Side-chain replacements in an antibody Fv against emfourin

The target was the protealysin inhibitor emfourin from Nocardioides: MSTDEGRVVAVRRSGGFAGLVHSGKVDLGSADPRAGELTDLVAHVDPAAVDEGEPRADGFVYDFDLCGSTCRVQEQGLTDELRRIAELVLS

The starting Fv, numbered sequentially along each chain, was: VH: EVQLQQSGTVLARPGASVKMSCEASGYNFKKFDMHWLKKRPGQGLEWIGTIYPGSGGTSYNQRFKGKAKLTAVTSTSTAYMELSSLTNEDSAVYYCTRDRLASLGLGGNQYWGQGTTLTVSS VL: DIQMTQTTSSLSASLGDRVTISCRASQDINDFLTWYQQKPDGTVKLLIYYADRLESGVPSRFSGSGSGTDYSLTISNLEQEDVANYFCQQNKSYPFTFGGGTKLEIK

Modelled complex:
């Protein structure tokens, strides 16, 4: 039974034209085939340094929980790493 | 210490409006979603909506669109909910809560205000 | 809307017992399930998030399990302080919705 919050990557994408919400979660300690790539990606992200960006009408907002460190990013502010993390977790 | 202090009990007449407050302390008010919840006796909790004080962005349960309006004033770290066109169905205890995670509605309601009781009667 | 159901509205158990409280979602919520404890004085604590992750400061005798649509909160070695209302919430999608609660009493 895992209680280690430092092993989870979670993403929520909200907004867009229809006001949709899509959420995903990957346990990095599991047998999930995405866990290896996610572990590497998360190691290269500093959530505290991420620029949230300016809100945009009909744009998506991304919320990241990267093993306990969190950030919120407007779609146009996604870095390559954050975009890939979202693609993997929301797939 | 994170604290959410809600405004006092309200007695109102049908058709009126009420604005209640939730004063936050002990954390960076702008960086956490704040949720508003409704609790009626004998019923489960209902999510009314969420505000992100950093941007003022809101999301509402469709059942409460037009009924509830969420705002926040960052200079005083205070969130507000206005309920309009009150009916007996609006009699309830209303909670403000802070999300568990910074900038995430994924975390759940970690800190709770003490509740504001609204009674609507003729 | 995703309906959250806790079919047991009240439960009596003895000190030291192990109890399990169930919560069912009307559709897959992908472990976006949170458990709360509301004490008789009205205070609420978040116990479990992401279905099985223990919130900091919560005793380890609390645990969460389940997936998909079926989730459980387990309390081992019941103590008097565990007298409370326990309810679940899905936070997968809007509107966020709550179970009706299960009141736990010590007999």
């Amino acid at each position: 039974m895992s209680t280690d919050e430092g092993r989870v990557v979670a993403v929520r994408r909200s907004g867009g034209f229809a006001g949709l919400v899509h959420s995903g979660k990957v346990d990095l300690g599991s047998a999930d085939p995405r866990a290896g790539e996610l572990t590497d990606l998360v190691a290269h992200v500093d959530p505290a340094a991420v620029d949230e960006g300016e809100p945009r009408a009909d744009g998506f907002v991304y919320d990241f929980d990267l093993c306990g460190s969190t950030c919120r990013v407007q779609e146009q502010g996604l870095t390559d790493e954050l975009r890939r993390i979202a693609e993997l977790v929301l797939s | 210490e994170v604290q959410l202090q809600q405004s006092g009990t309200v007695l109102a007449r049908p058709g009126a409006s009420v604005k209640m407050s939730c004063e936050a302390s002990g954390y960076n008010f702008k960086k956490f979603d704040m949720h508003w919840l409704k609790k009626r006796p004998g019923q489960g909790l209902e999510w009314i909506g969420t505000i992100y004080p950093g941007s003022g962005g809101t999301s509402y349960n469709q059942r409460f669109k037009g009924k509830a309006k969420l705002t926040a004033v960052t200079s005083t770290s205070t969130a507000y909910m206005e309920l309009s066109s009150l009916t007996n169905e609006d009699s309830a205890v209303y909670y403000c809560t802070r999300d568990r995670l910074a900038s995430l509605g994924l975390g759940g309601n970690q800190y709770w205000g003490q509740g504001t009781t609204l009674t609507v009667s003729s | 809307d995703i309906q959250m159901t806790q079919t047991t509205s009240s439960l009596s158990a003895s000190l030291g017992d192990r109890v399990t409280i169930s919560c069912r979602a009307s559709q897959d919520i992908n472990d976006f399930l949170t458990w709360y404890q509301q004490k008789p004085d009205g205070t609420v604590k978040l116990l479990i998030y992401y279905a099985d992750r223990l919130e900091s400061g919560v005793p380890s005798r609390f645990s969460g399990s389940g997936s998909g649509t079926d989730y459980s909160l387990t309390i081992s070695n019941l103590e008097q302080e565990d007298v409370a209302n326990y309810f679940c919430q899905q936070n997968k999608s809007y509107p966020f919705t709550f179970g009706g609660g299960t009141k736990l009493e010590i007999k």

All structures and binding effects described here were predicted by computer, and none is an experimental result.

The first variant combined heavy D33I with light Y49D. Heavy D33 had formed a salt bridge with target R72, while light Y49, in the framework, had no steady contact. Predicted affinity decreased sharply, and no reliable complex emerged. Isoleucine cannot pair with arginine, although the framework change may also have mattered.

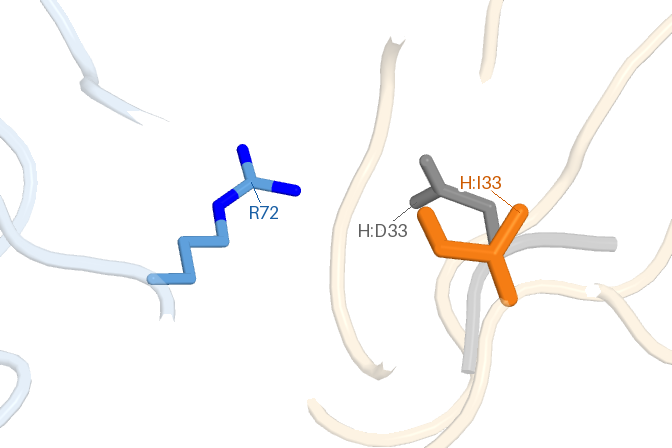
Heavy D33I is shown near target R72, with the old side chain gray, the new one orange and the target blue. Throughout, dashed lines are the polar contacts of just the one model drawn; a bond that most other predictions lack is treated as absent in the text.

Light N30R, Y49H and L54W came next. Of the old residues, only N30 had reached the target, grazing S23, G24 and K25. Computed binding went down steeply, leaving no credible pose. Both variants so far had replaced light Y49, hinting that it supported the neighboring loops.

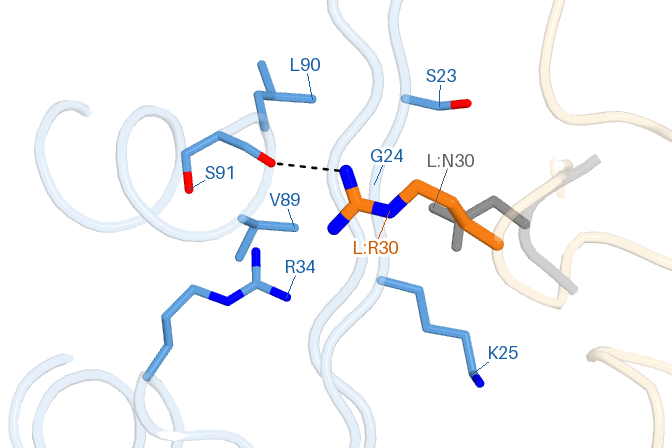
Light N30R is shown with target S23, G24 and K25.

Heavy L101E and A102K altered CDR-H3, where L101 had packed against target D65 and T70, and the A102 backbone had hydrogen-bonded to T70. Predicted affinity increased, and this variant became the template, the design on which further replacements were made. Both new residues merely brushed T70, but heavy S55 gained target P55 and R56, and heavy L104 moved from target F64 and D65 to R72. The benefit may have been indirect.

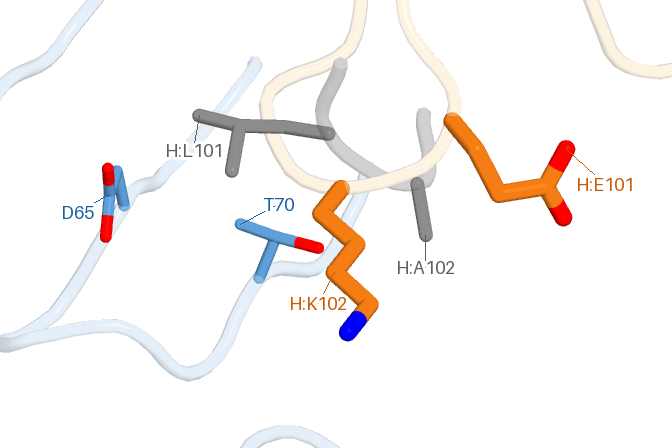
Heavy L101E and A102K are shown with target D65 and T70.

Heavy G105Y and L106W were joined by light N30Y. The G105 backbone had bonded to target R12 and D63, L106 had lain against A10, V11, R12, D63 and D65, and light N30 had bonded to the target K25 backbone. Computed binding went far down, with no dependable pose. The closely fitted CDR-H3 probably lacked room for two large rings.

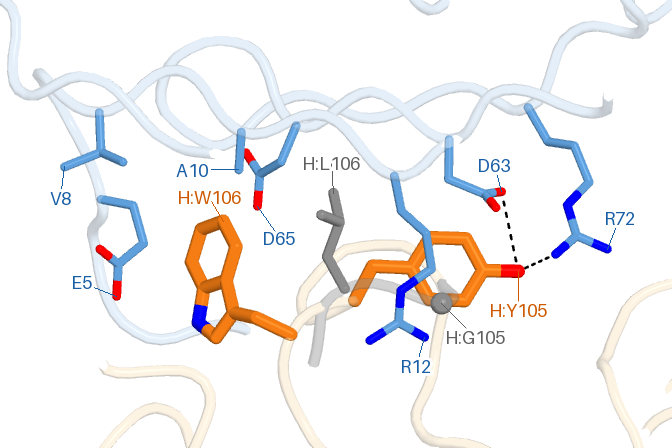
Heavy G105Y and L106W are shown with target A10, R12, D63 and D65.

Heavy Y52H and S55M replaced a tyrosine that bonded to target E52 and packed on R72, and a serine resting against target P55 and R56. Predicted affinity decreased. The histidine bonded to R72 and the methionine kept only P55. Heavy residues 104 to 106 each lost a contact, so a loosened CDR-H3 may have contributed.

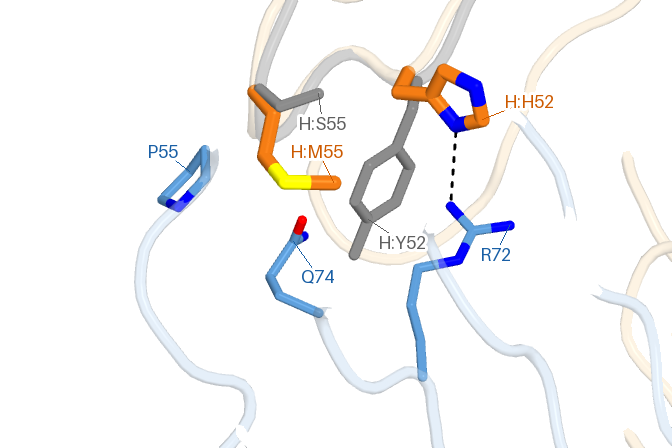
Heavy Y52H and S55M are shown with target P55, R72 and Q74, the old binder laid onto the new pose.

Light Y50L and R53N changed CDR-L2. Y50 had packed against target K25 and hydrogen-bonded to D65, while R53 had made a salt bridge with target E5. Computed binding went down. Neither new residue held a steady contact, and losing both attachments together was the likely cost.

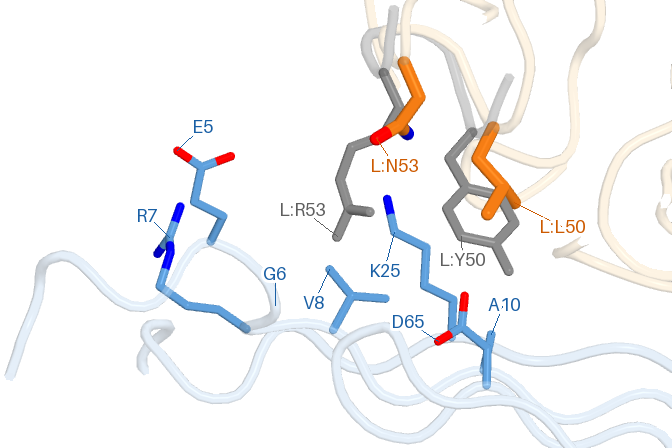
Light Y50L and R53N are shown with target E5, K25 and D65.

The next variant carried heavy Y52W and L104F with light D52K. Heavy Y52 had engaged target E52 and R72, heavy L104 had packed on D63 and R72, and light D52 had no steady partner. Predicted affinity was essentially unchanged, and the template was kept. The tryptophan moved to target G15, the phenylalanine added C71, and the lysine skimmed E5. Both heavy positions apparently had room for larger side chains.

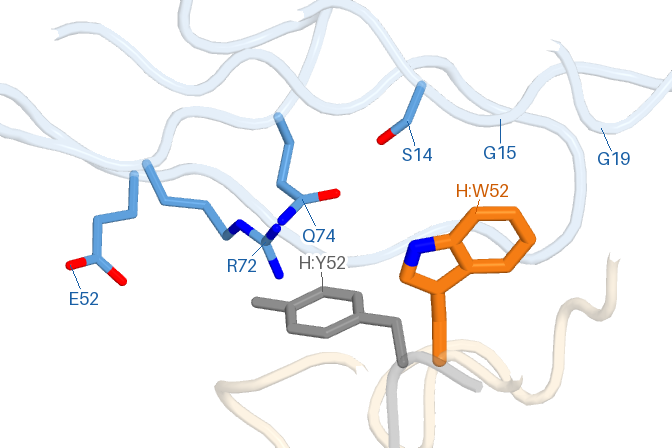
Heavy Y52W is shown with target G15, E52 and R72.

Heavy D99E and L104P accompanied light R53Y. Heavy D99 had sat near the like-charged target D63, heavy L104 against D63 and R72, and light R53 in its salt bridge with E5. Predicted affinity decreased. The glutamate paired with target R72, but the proline touched only T70, and the tyrosine packed on D4, E5 and V8 without a charge partner's attraction. Proline may have distorted CDR-H3, since heavy G105 lost its bond to target D63.

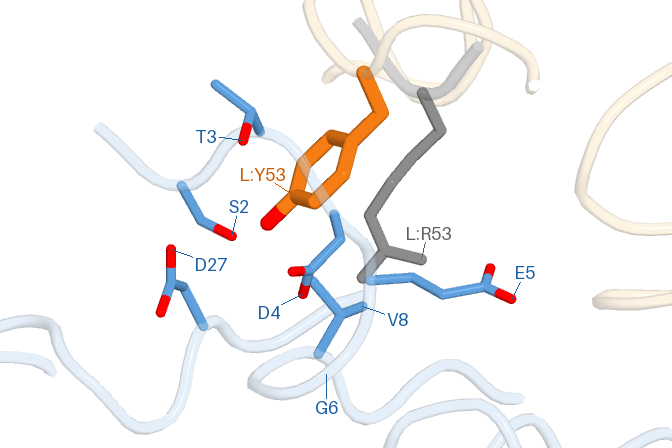
Light R53Y is shown with target D4, E5 and V8.

Light R53Y was then combined with light K92Y and heavy G108S. Light R53 had paired with target E5, light K92 had bonded to the target S23 backbone, and heavy G108 had no steady contact. Computed binding went down markedly. The pose shifted, the tyrosines reached only target D4 and, faintly, V21, and heavy L104 left D63 and R72. Lost polar anchors or a stiffer CDR-H3 could have been responsible.

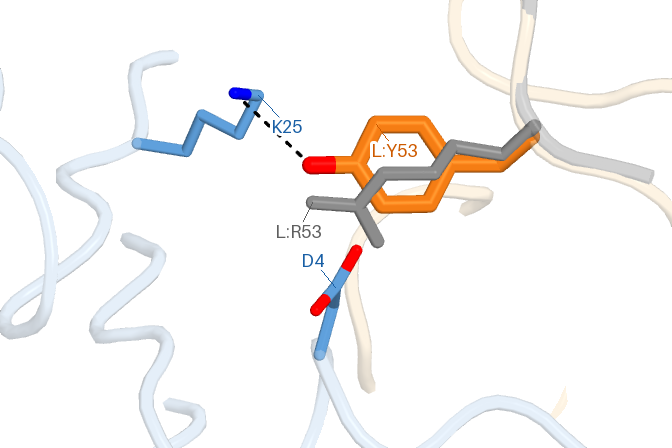
Light R53Y is shown with target D4 and K25, the old binder laid onto the new pose.

Heavy K31Y, removing a lysine salt-bridged to target E52, was paired with light K92Y at the target S23 contact. Predicted affinity stayed about level, so the template remained. Heavy Y31 barely reached E52 and R72, light Y92 packed on S23, and heavy Y52 found target V61 and Q74. Neither lysine seemed indispensable, so K92Y alone was unlikely to explain the previous result.

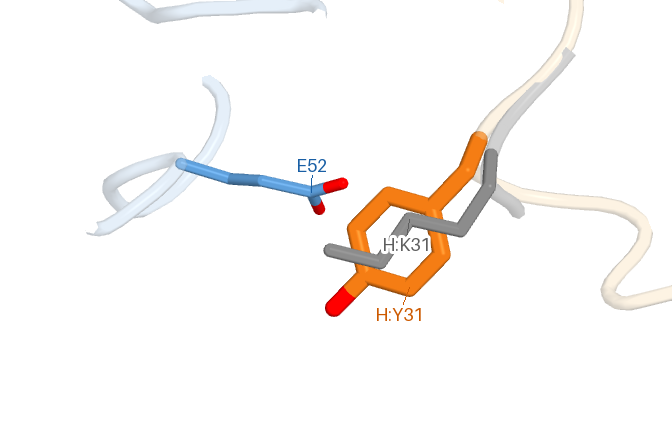
Heavy K31Y is shown with target E52.

Heavy L104H was tested with light Y50H and F96I. The old residues had touched, respectively, target D63 and R72, target K25 and D65, and, lightly, target R12. Computed binding hardly moved, and the template stood. Heavy H104 hydrogen-bonded to R72, light H50 only grazed D65, and light I96 had no steady contact. New contacts from heavy K31 to target G53, E54 and P55 perhaps offset the losses.

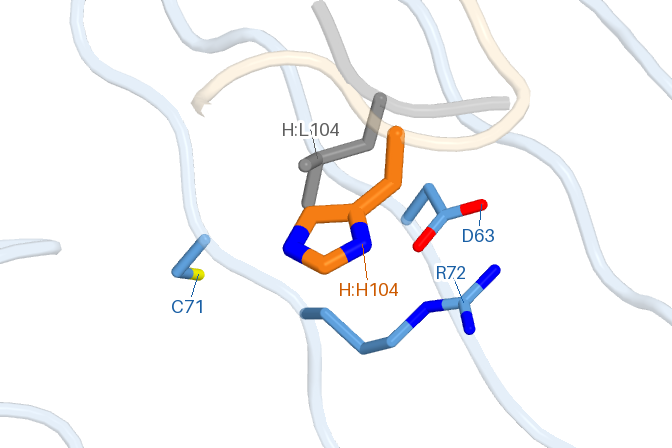
Heavy L104H is shown with target D63, C71 and R72.

Heavy S103A and L106D replaced a serine brushing target D65 and T70 and the leucine covering target A10 through R12, D63 and D65. Predicted affinity decreased greatly, and no trustworthy pose was found. Aspartate would have removed hydrophobic packing and put a negative charge beside two target carboxylates, a plausible cause.

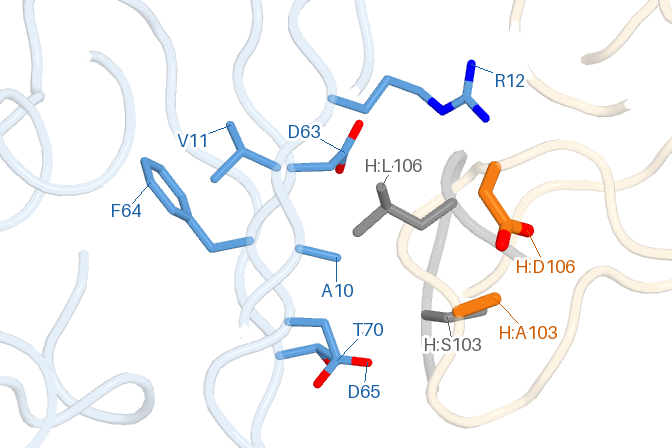
Heavy S103A and L106D are shown with target A10, R12, D63, D65 and T70.

Heavy D99E and S103D were combined with light D52T. Heavy D99 had been close to target D63, heavy S103 had skimmed D65 and T70, and light D52 had no steady contact. Computed binding went down drastically, again without a reliable complex. Because D99E had allowed a pose before, repulsion between heavy D103 and target D65 was a likelier explanation.

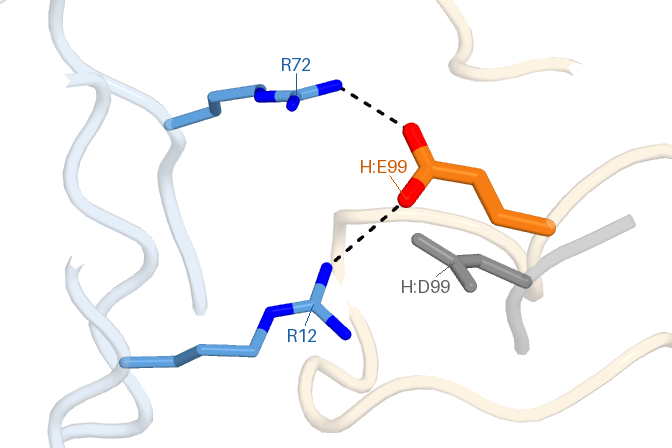
Heavy D99E is shown with target R12 and R72.

Heavy S59N, K102Y and L104V followed. S59 had bonded to the target G19 backbone, K102 had grazed target T70, and L104 had packed on target D63 and R72. The decrease in predicted affinity was large. In a shifted pose, the asparagine lost G19, the tyrosine engaged T70, and the valine kept only D63. Heavy D33 also lost a salt bridge to target R12, suggesting a wider disturbance.

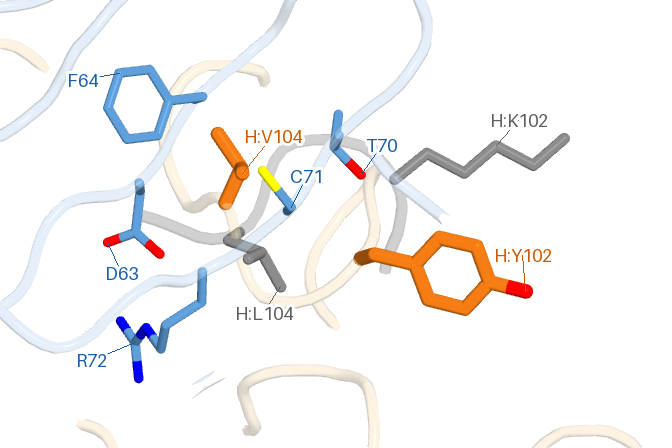
Heavy K102Y and L104V are shown with target D63, T70 and R72.

Heavy G57S was introduced with light N30D and R53K. Heavy G57 had barely met target A57, light N30 had bonded to the target K25 backbone, and light R53 had paired with target E5. Computed binding went up, making this the new template. The serine had no steady contact, the aspartate lay lightly against K25, and the lysine bridged to target D27. Better charge matching around K25 and D27 may have helped, though no replacement was tested alone.

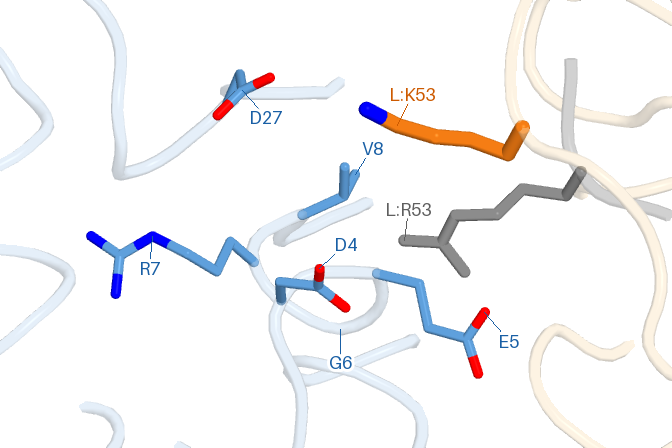
Light R53K is shown with target E5, V8 and D27.

Light Y50F, L54I and S93W were made on this template. Y50 had packed on target V8 and K25 and bonded to D65, L54 had no steady contact, and S93 had grazed target V21. Predicted affinity decreased. Phenylalanine kept the packing but lacked the hydroxyl for D65, the other two added nothing, and light K92 lost a bond to target S23. The hydroxyl may have mattered, although the Y50H variant had tolerated losing that bond.

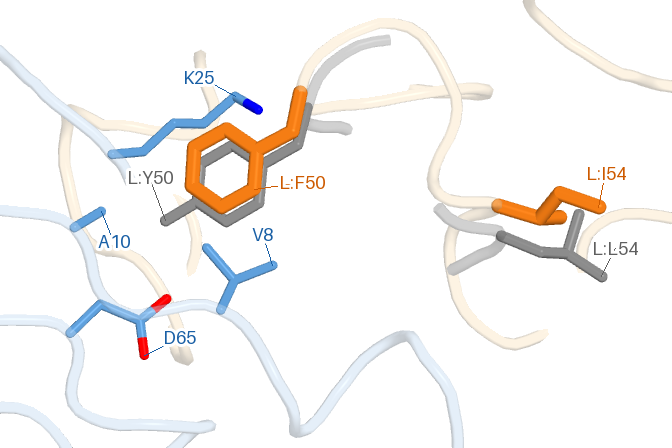
Light Y50F and L54I are shown with target V8, K25 and D65.

Heavy G54R was combined with light S93D and Y94W. Heavy G54 had no steady contact, light S93 had brushed target V21, and light Y94 had packed against it. Predicted affinity increased, and all three replacements were kept. The arginine made salt bridges with target E52 and E54 and bonded to the G53 backbone. The tryptophan spread across target S14, G19 and V21, while the aspartate only grazed V21. Charge pairing and broader packing probably both contributed.

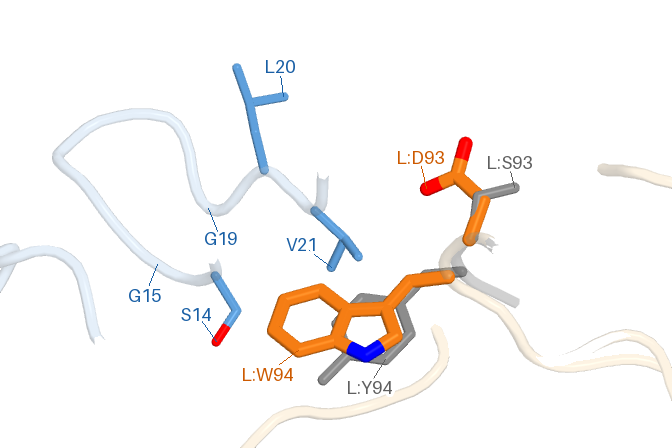
Light S93D and Y94W are shown with target S14, G19 and V21.

This last variant was the best overall, with predicted affinity far above the start. It carried heavy G54R, G57S, L101E and A102K and light N30D, R53K, S93D and Y94W: VH: EVQLQQSGTVLARPGASVKMSCEASGYNFKKFDMHWLKKRPGQGLEWIGTIYPRSGSTSYNQRFKGKAKLTAVTSTSTAYMELSSLTNEDSAVYYCTRDREKSLGLGGNQYWGQGTTLTVSS VL: DIQMTQTTSSLSASLGDRVTISCRASQDIDDFLTWYQQKPDGTVKLLIYYADKLESGVPSRFSGSGSGTDYSLTISNLEQEDVANYFCQQNKDWPFTFGGGTKLEIK

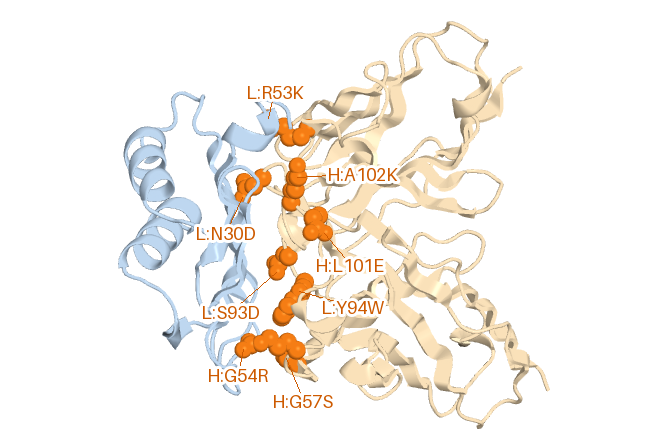
The final complex is shown with the target pale blue, the binder pale orange and the replaced side chains as orange spheres.

The predictions favored a compact CDR-H3, with glycine at heavy 105 bonding to target R12 and leucine at heavy 106 covering A10 through R12. Around it they favored complementary charges: acids at heavy 33 and light 31 for target R72 and K25, arginine at heavy 54 for target E52 and E54, and lysine at light 53 for target D27. Aromatic residues suited the remaining surface, with phenylalanine at light 32 on target S23 through K25, tyrosine at light 50 reaching D65, and tryptophan at light 94 over S14, G19 and V21.

Since replacements were always grouped, individual preferences remained inferences. The predictions argued against large rings at heavy 105 and 106, acids at heavy 103 or 106, proline or valine at heavy 104, uncharged residues at light 53, and replacement of the framework residue light Y49.